Interviewer: A lone tryptophan sits among phenylalanines on one face of our target, the cold shock-like protein CspD.

The target's sequence is: MDIGIVKWFNNVKGFGFITSDVCEGDIFAHFSEIQAEGYRSLKVGQKVQFELVQGERGASASNITPISEKTL

The starting minibinder, 83 residues long, is: SPEAKRRIAILEPVGVAVVDKYVPDNPALAADIKRTVKAALPWILGITKDPAGGKRVPEDDLKAYVTDVAPDMVRRLKAVANQ

This is the structural model for those sequences.
């Protein structure tokens, strides 16, 4: 389980990229991996929890969960 | 795969040209955006495949997809850099 920051996300295309200290390259994020009901999108600069997956197309994120730093 | 590598080689200059056009004065930012564009190309090929038959998406449609995505990356990543 890793922490990253959304670098870019296109809501129309349904994909974007995350950066994290656990990976030197940009980490692909598909809307289908976002853990939320209804509208699945991310915002630039949003902090997320995710699982890093290495594959033939490159690094990607699974089980992407937005993190709220202001709740509690 | 050899076909995916061929398509990436065709698409990469298209995306790079967009970044060079709109980020001529900030080499560090341009390099960062190009890195994201290049990272997207293998995934764009996967996203655009016909799931029913594996039919190849025409090269011109892939170029159009890249010319739609790359300016959006430039616009939004420039906006973040200017904050």
């Amino acid at each position: 389980m890793d922490i990253g920051i959304v670098k870019w996300f296109n809501n129309v295309k349904g994909f974007g990229f995350i950066t994290s200290d656990v990976c030197e390259g940009d980490i692909f994020a598909h809307f289908s991996e976002i853990q939320a009901e209804g509208y699945r999108s991310l915002k630039v600069g949003q902090k997320v929890q995710f699982e890093l997956v290495q594959g033939e197309r490159g690094a990607s994120a699974s089980n992407i969960t937005p993190i709220s730093e202001k709740t509690l | 795969s050899p076909e995916a590598k061929r398509r990436i080689a065709i698409l990469e200059p298209v995306g790079v040209a967009v970044v060079d056009k709109y980020v001529p004065d900030n080499p560090a930012l341009a390099a960062d955006i190009k890195r994201t564009v290049k990272a997207a190309l293998p995934w764009i090929l996967g996203i655009t495949k016909d799931p029913a038959g594996g039919k190849r998406v025409p090269e011109d449609d892939l170029k159009a997809y890249v010319t739609d995505v790359a300016p959006d990356m430039v616009r939004r990543l420039k906006a973040v850099a200017n904050q």

How do they meet?

Designer: Every structure and binding effect here is inferred by computation, not observed. The binder's third helix covers that tryptophan, the target's Trp8, and reaches its Lys13. The second helix crosses the target's Phe15, Phe17 and Phe28, between its Lys7 and Arg57. Each trial edits the best design so far, called the working design.

Interviewer: Is Arg35Ser expected to keep, gain or lose binding?

Designer: Likely to keep it, so the working design stands. In the second helix, arginine only grazes the target's Asp26, and serine grazes its Lys7 and Asp26. Binder Ile44 gains contact with target Phe15, without evident benefit.

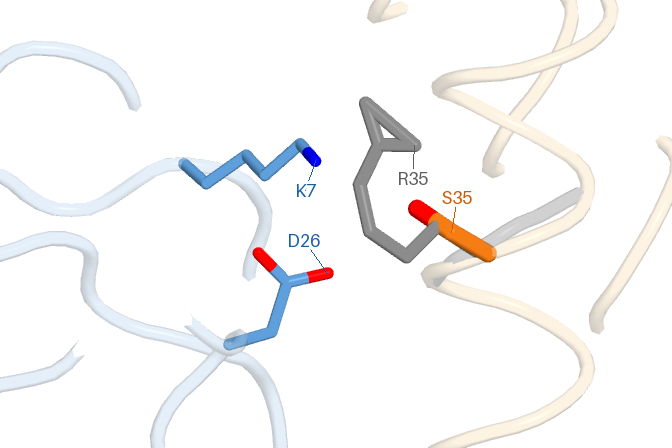
Arg35Ser beside target Lys7 and Asp26, with the old side chain gray, the new one orange and target residues blue. The close-ups each come from a single predicted structure, whose polar contacts are dashed; a bond that most other predictions lack is treated as absent in the text.

Interviewer: Can Ala39Lys + Asp72Glu be regarded as beneficial?

Designer: No, it is predicted to be very detrimental. Binder Ala39 rests against target Phe17, and binder Asp72 hydrogen-bonds to target Trp8 and Asn10. The variant cannot be placed reliably. A long, charged lysine may fit poorly against the ring, but either edit could be responsible.

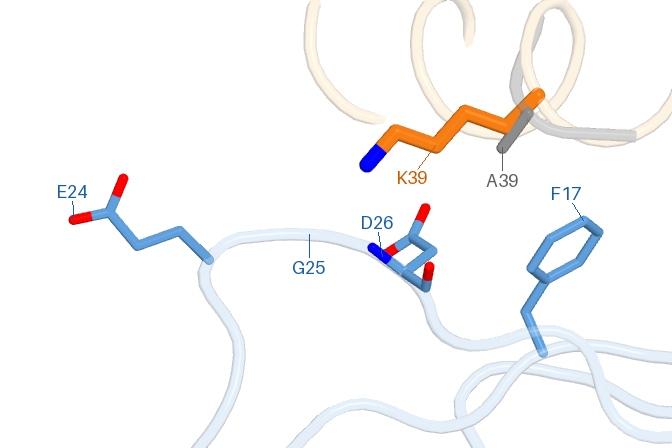
Ala39Lys with target Phe17, Glu24, Gly25 and Asp26.

Interviewer: If the working design acquires Ala40Val, which way would binding move?

Designer: Sharply downward, most likely. Alanine touches target Phe17, and valine reaches Phe15 too. However, binder Asp32 and Thr36 lose their polar links to target Lys7, and binder Trp43 loses its hydrogen bond to the backbone of target Arg57. The branched side chain probably wedges into a space that is already snug.

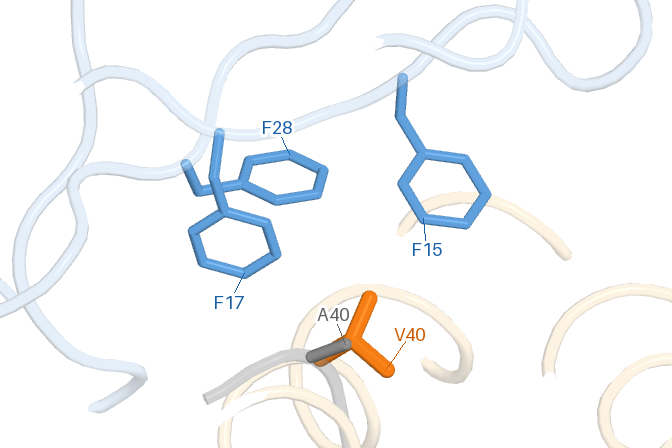
Ala40Val with target Phe15, Phe17 and Phe28.

Interviewer: Should Asp68Glu keep, gain or lose binding?

Designer: It is expected to keep it, and is not adopted. Either acid on the third helix lies against target Lys13 and forms a salt bridge with it. The flexible lysine presumably accommodates the extra length.

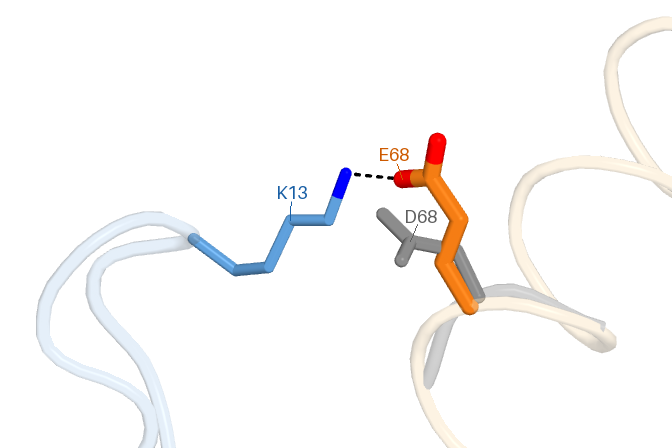
Asp68Glu with target Lys13.

Interviewer: Would Arg35Lys + Ala39Leu help?

Designer: No, predicted binding is far worse. The original residues brush target Asp26 and lean on target Phe17, respectively, but the variant has no trustworthy placement to compare. Both trials that enlarge binder Ala39 fare badly, suggesting limited room, though neither isolates that edit.

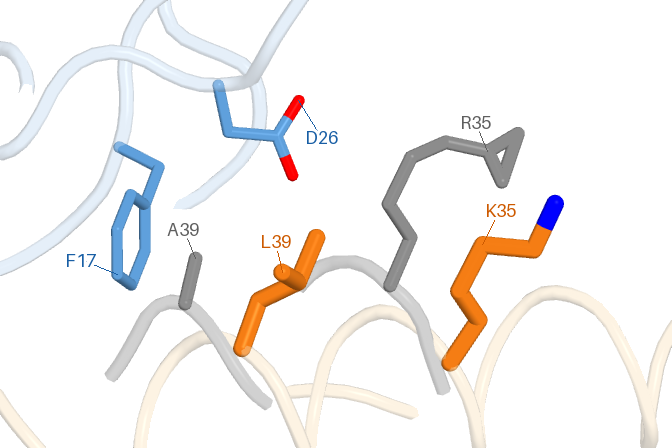
Arg35Lys + Ala39Leu with target Phe17 and Asp26.

Interviewer: Where would Met73Gly + Arg76Tyr take binding?

Designer: Far downward, by prediction. Both original residues lie against target Trp8, and the arginine also hydrogen-bonds to the backbone of target Phe9. Glycine makes no lasting contact, tyrosine meets target Lys7 and Val44 instead, and the binder shifts. Uncovering the tryptophan is a plausible cost.

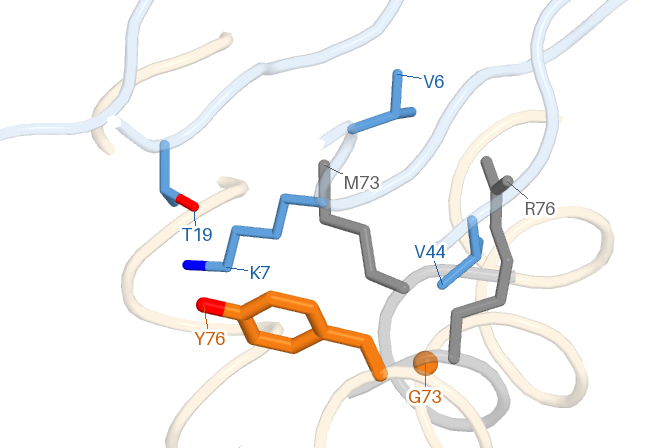
Met73Gly + Arg76Tyr, with the old binder overlaid on the new pose, near target Val6, Lys7, Thr19 and Val44.

Interviewer: What is expected of Ala40Gly + Leu77Ala?

Designer: It is likely to lose binding. Glycine only skims target Phe17, where alanine sits firmly, and shortening the leucine removes its contact with target Lys7. The binder shifts, and new contacts elsewhere apparently fail to compensate for the lost packing.

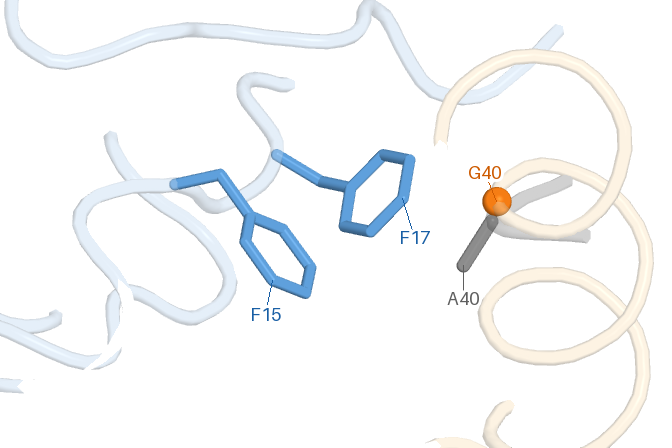
Ala40Gly with target Phe15 and Phe17.

Interviewer: Is Arg35Met + Arg76Leu beneficial?

Designer: No, it is computed to be highly detrimental. Methionine has no stable contact with the target. Leucine still meets target Trp8, but its side chain cannot hydrogen-bond to the Phe9 backbone. The salt bridge from binder Asp32 to target Lys7 also goes, as does some packing against target Phe17, so several losses may contribute.

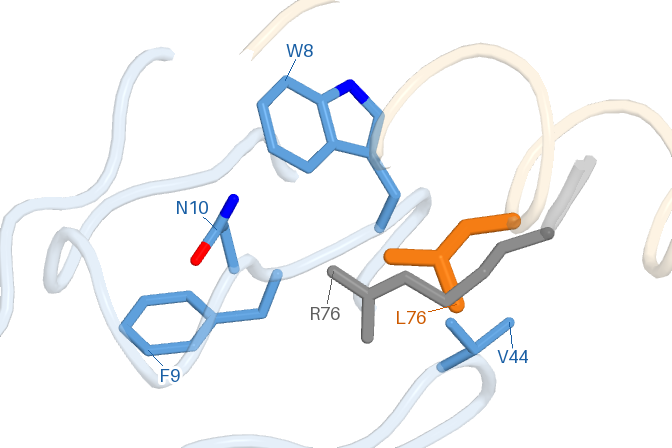
Arg76Leu with target Trp8, Phe9, Asn10 and Val44.

Interviewer: Suppose the working design takes Ala4Pro + Arg76Gln. Which way does binding go?

Designer: Strongly upward, most likely, and this becomes the working design. Glutamine keeps the contact with target Trp8 and the bond to the Phe9 backbone, while adding contact with target Val44. A shorter, neutral hydrogen-bond donor may suit this lysine-flanked patch. Position 4, in the first helix, has no steady contact before or after, but the two edits' contributions cannot be separated.

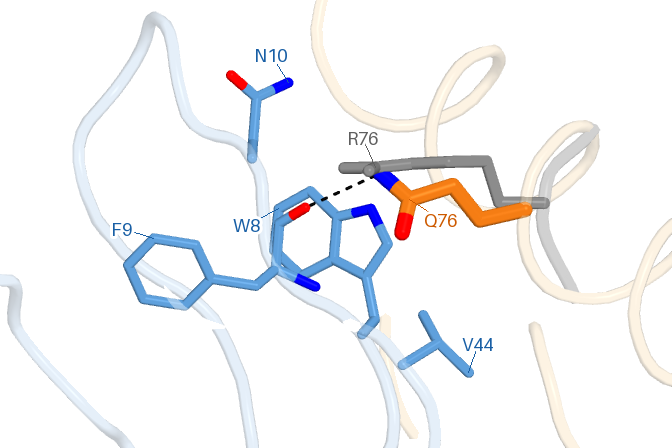
Arg76Gln with target Trp8, Phe9, Asn10 and Val44.

Interviewer: Does Pro42Trp keep, gain or lose binding?

Designer: It is likely to lose a great deal. Both residues lie against target Arg57, but with the edit, neighboring binder Trp43 loses its bond to that arginine's backbone. The added bulk may disturb the local fit.

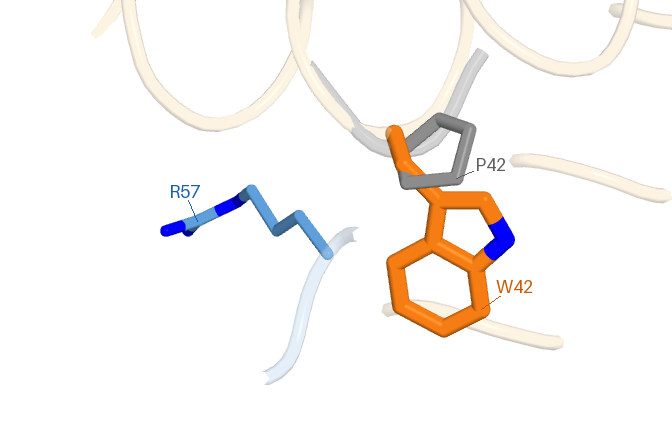
Pro42Trp with target Arg57.

Interviewer: Can Gly46Leu be considered helpful?

Designer: Yes, predicted binding improves, and the edit joins the working design. Glycine, in the second helix, scarcely reaches target Arg57, whereas leucine settles against it. Arginine has a hydrocarbon stem beneath its charged tip, which probably offers leucine a useful surface.

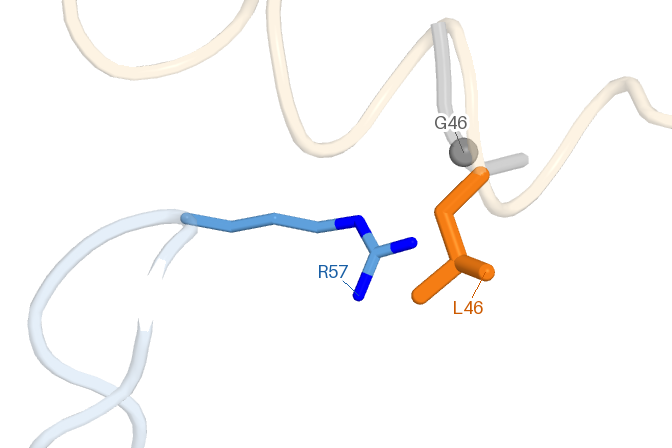
Gly46Leu with target Arg57.

Interviewer: Which direction would binding move with Asp50Ser?

Designer: Probably nowhere; the prediction stays flat, and aspartate remains. Neither residue in this binder loop holds a contact with the target.

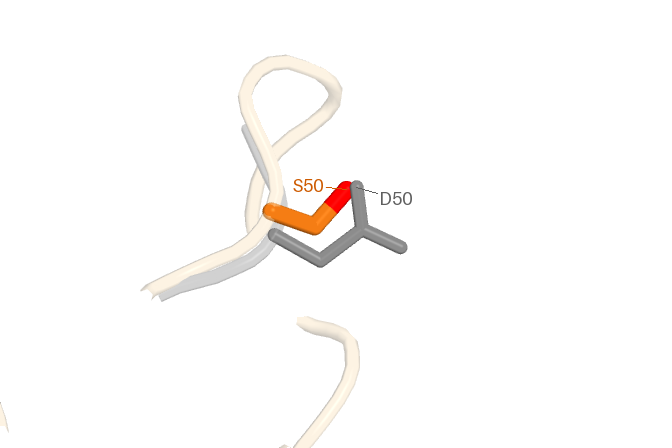
Asp50Ser, with no target residue close enough to draw.

Interviewer: Would Met73Asp keep, gain or lose binding?

Designer: A large loss is expected. Aspartate still touches target Trp8 and adds a hydrogen bond to Asn10. But binder Val69 loses its packing against that tryptophan, binder Asp72 its hydrogen bond to it, and binder Asp68 its salt bridge to target Lys13. A charge seems a poor substitute for methionine's nonpolar cover.

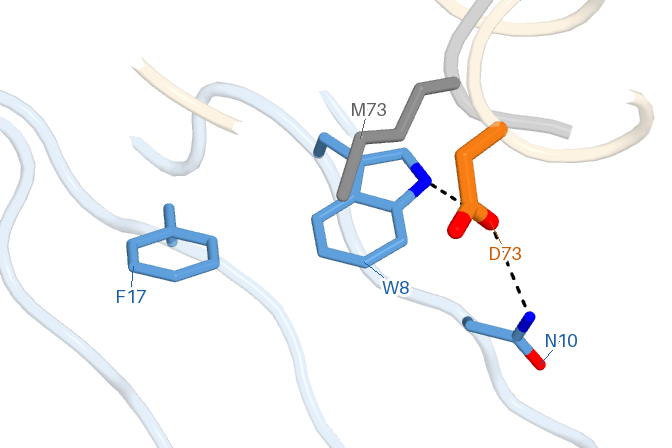
Met73Asp with target Trp8, Asn10 and Phe17.

Interviewer: Does Asp32Leu + Asp72Glu benefit the design?

Designer: No, modelled binding is much worse. Leucine gives up the salt bridge to target Lys7, while glutamate keeps the hydrogen bond to target Asn10 but loses the one to Trp8. Either loss could matter.

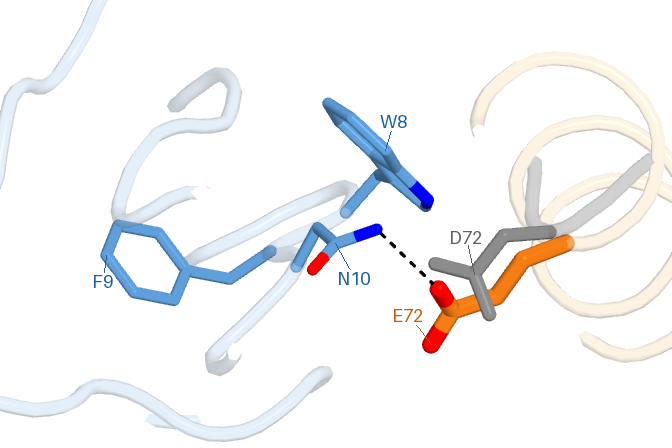
Asp72Glu with target Trp8, Phe9 and Asn10.

Interviewer: If Asp32Glu + Gln76Tyr comes in, where does binding head?

Designer: Steeply downward, most likely. Glutamate keeps the charge yet loses the salt bridge to target Lys7. Tyrosine retains contact with target Trp8 and Val44, but not the bond to the Phe9 backbone. Geometry may matter at both positions, though the edits are not separated.

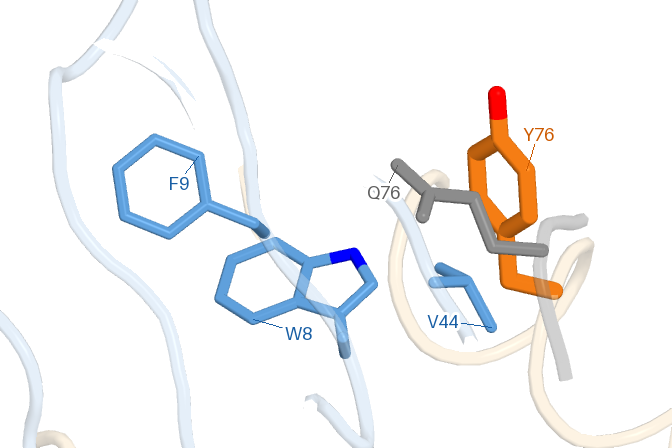
Gln76Tyr with target Trp8, Phe9 and Val44.

Interviewer: Is Lys49Arg + Arg56Pro expected to keep, gain or lose binding?

Designer: Likely to keep it, and the working design is unchanged. These binder loop positions make no persistent contact with the target in either version.

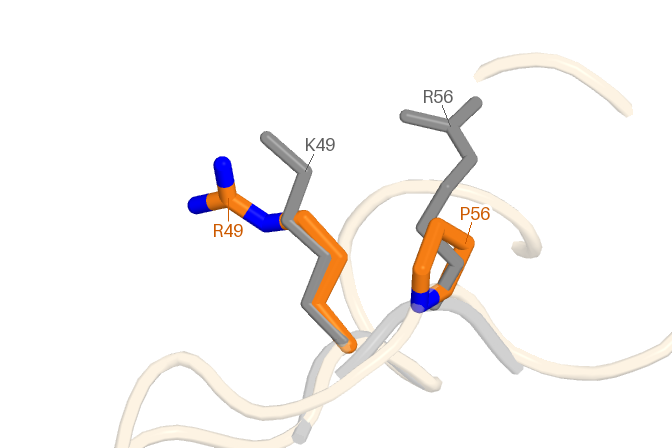
Lys49Arg + Arg56Pro, with no target residue near enough to show.

Interviewer: Which design comes out best overall?

Designer: The one carrying Ala4Pro + Gly46Leu + Arg76Gln. It is predicted to bind far better than the start, with a confidently modelled interface.

Its sequence is: SPEPKRRIAILEPVGVAVVDKYVPDNPALAADIKRTVKAALPWILLITKDPAGGKRVPEDDLKAYVTDVAPDMVRQLKAVANQ

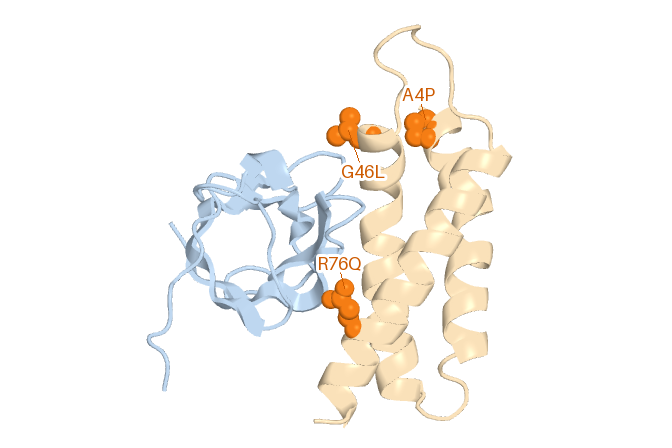
The whole final complex, with the target pale blue, the binder pale orange and side chains that differ from the start as orange spheres.

Interviewer: So what does this target want from a binder?

Designer: The predictions favor close nonpolar cover for its aromatic face, edged by well-placed polar groups. On the binder's second helix, that means small alanines at 39 and 40 over target Phe17, and isoleucines at 44 and 47 against target Phe15. Binder Trp43 lies on target Phe28 and bonds to the backbone of target Arg57, a residue also met by binder Pro42 and Leu46. Binder Asp32 and Thr36 supply polar partners for target Lys7.

On the third helix, they favor nonpolar Val69 and Met73 against target Trp8, aspartate at 72 bonding to target Trp8 and Asn10, and either acid at 68 for target Lys13. Position 76 appears to need a side chain that both packs and bonds to the target's Phe9 backbone, as glutamine does.

They argue against extra bulk at binder positions 40 and 42, and an acid at 73. Less certainly, because the evidence comes from paired edits, they discourage enlarging 39, stripping down 40, 73 or 77, replacing the aspartates at 32 and 72, or putting leucine or tyrosine at 76.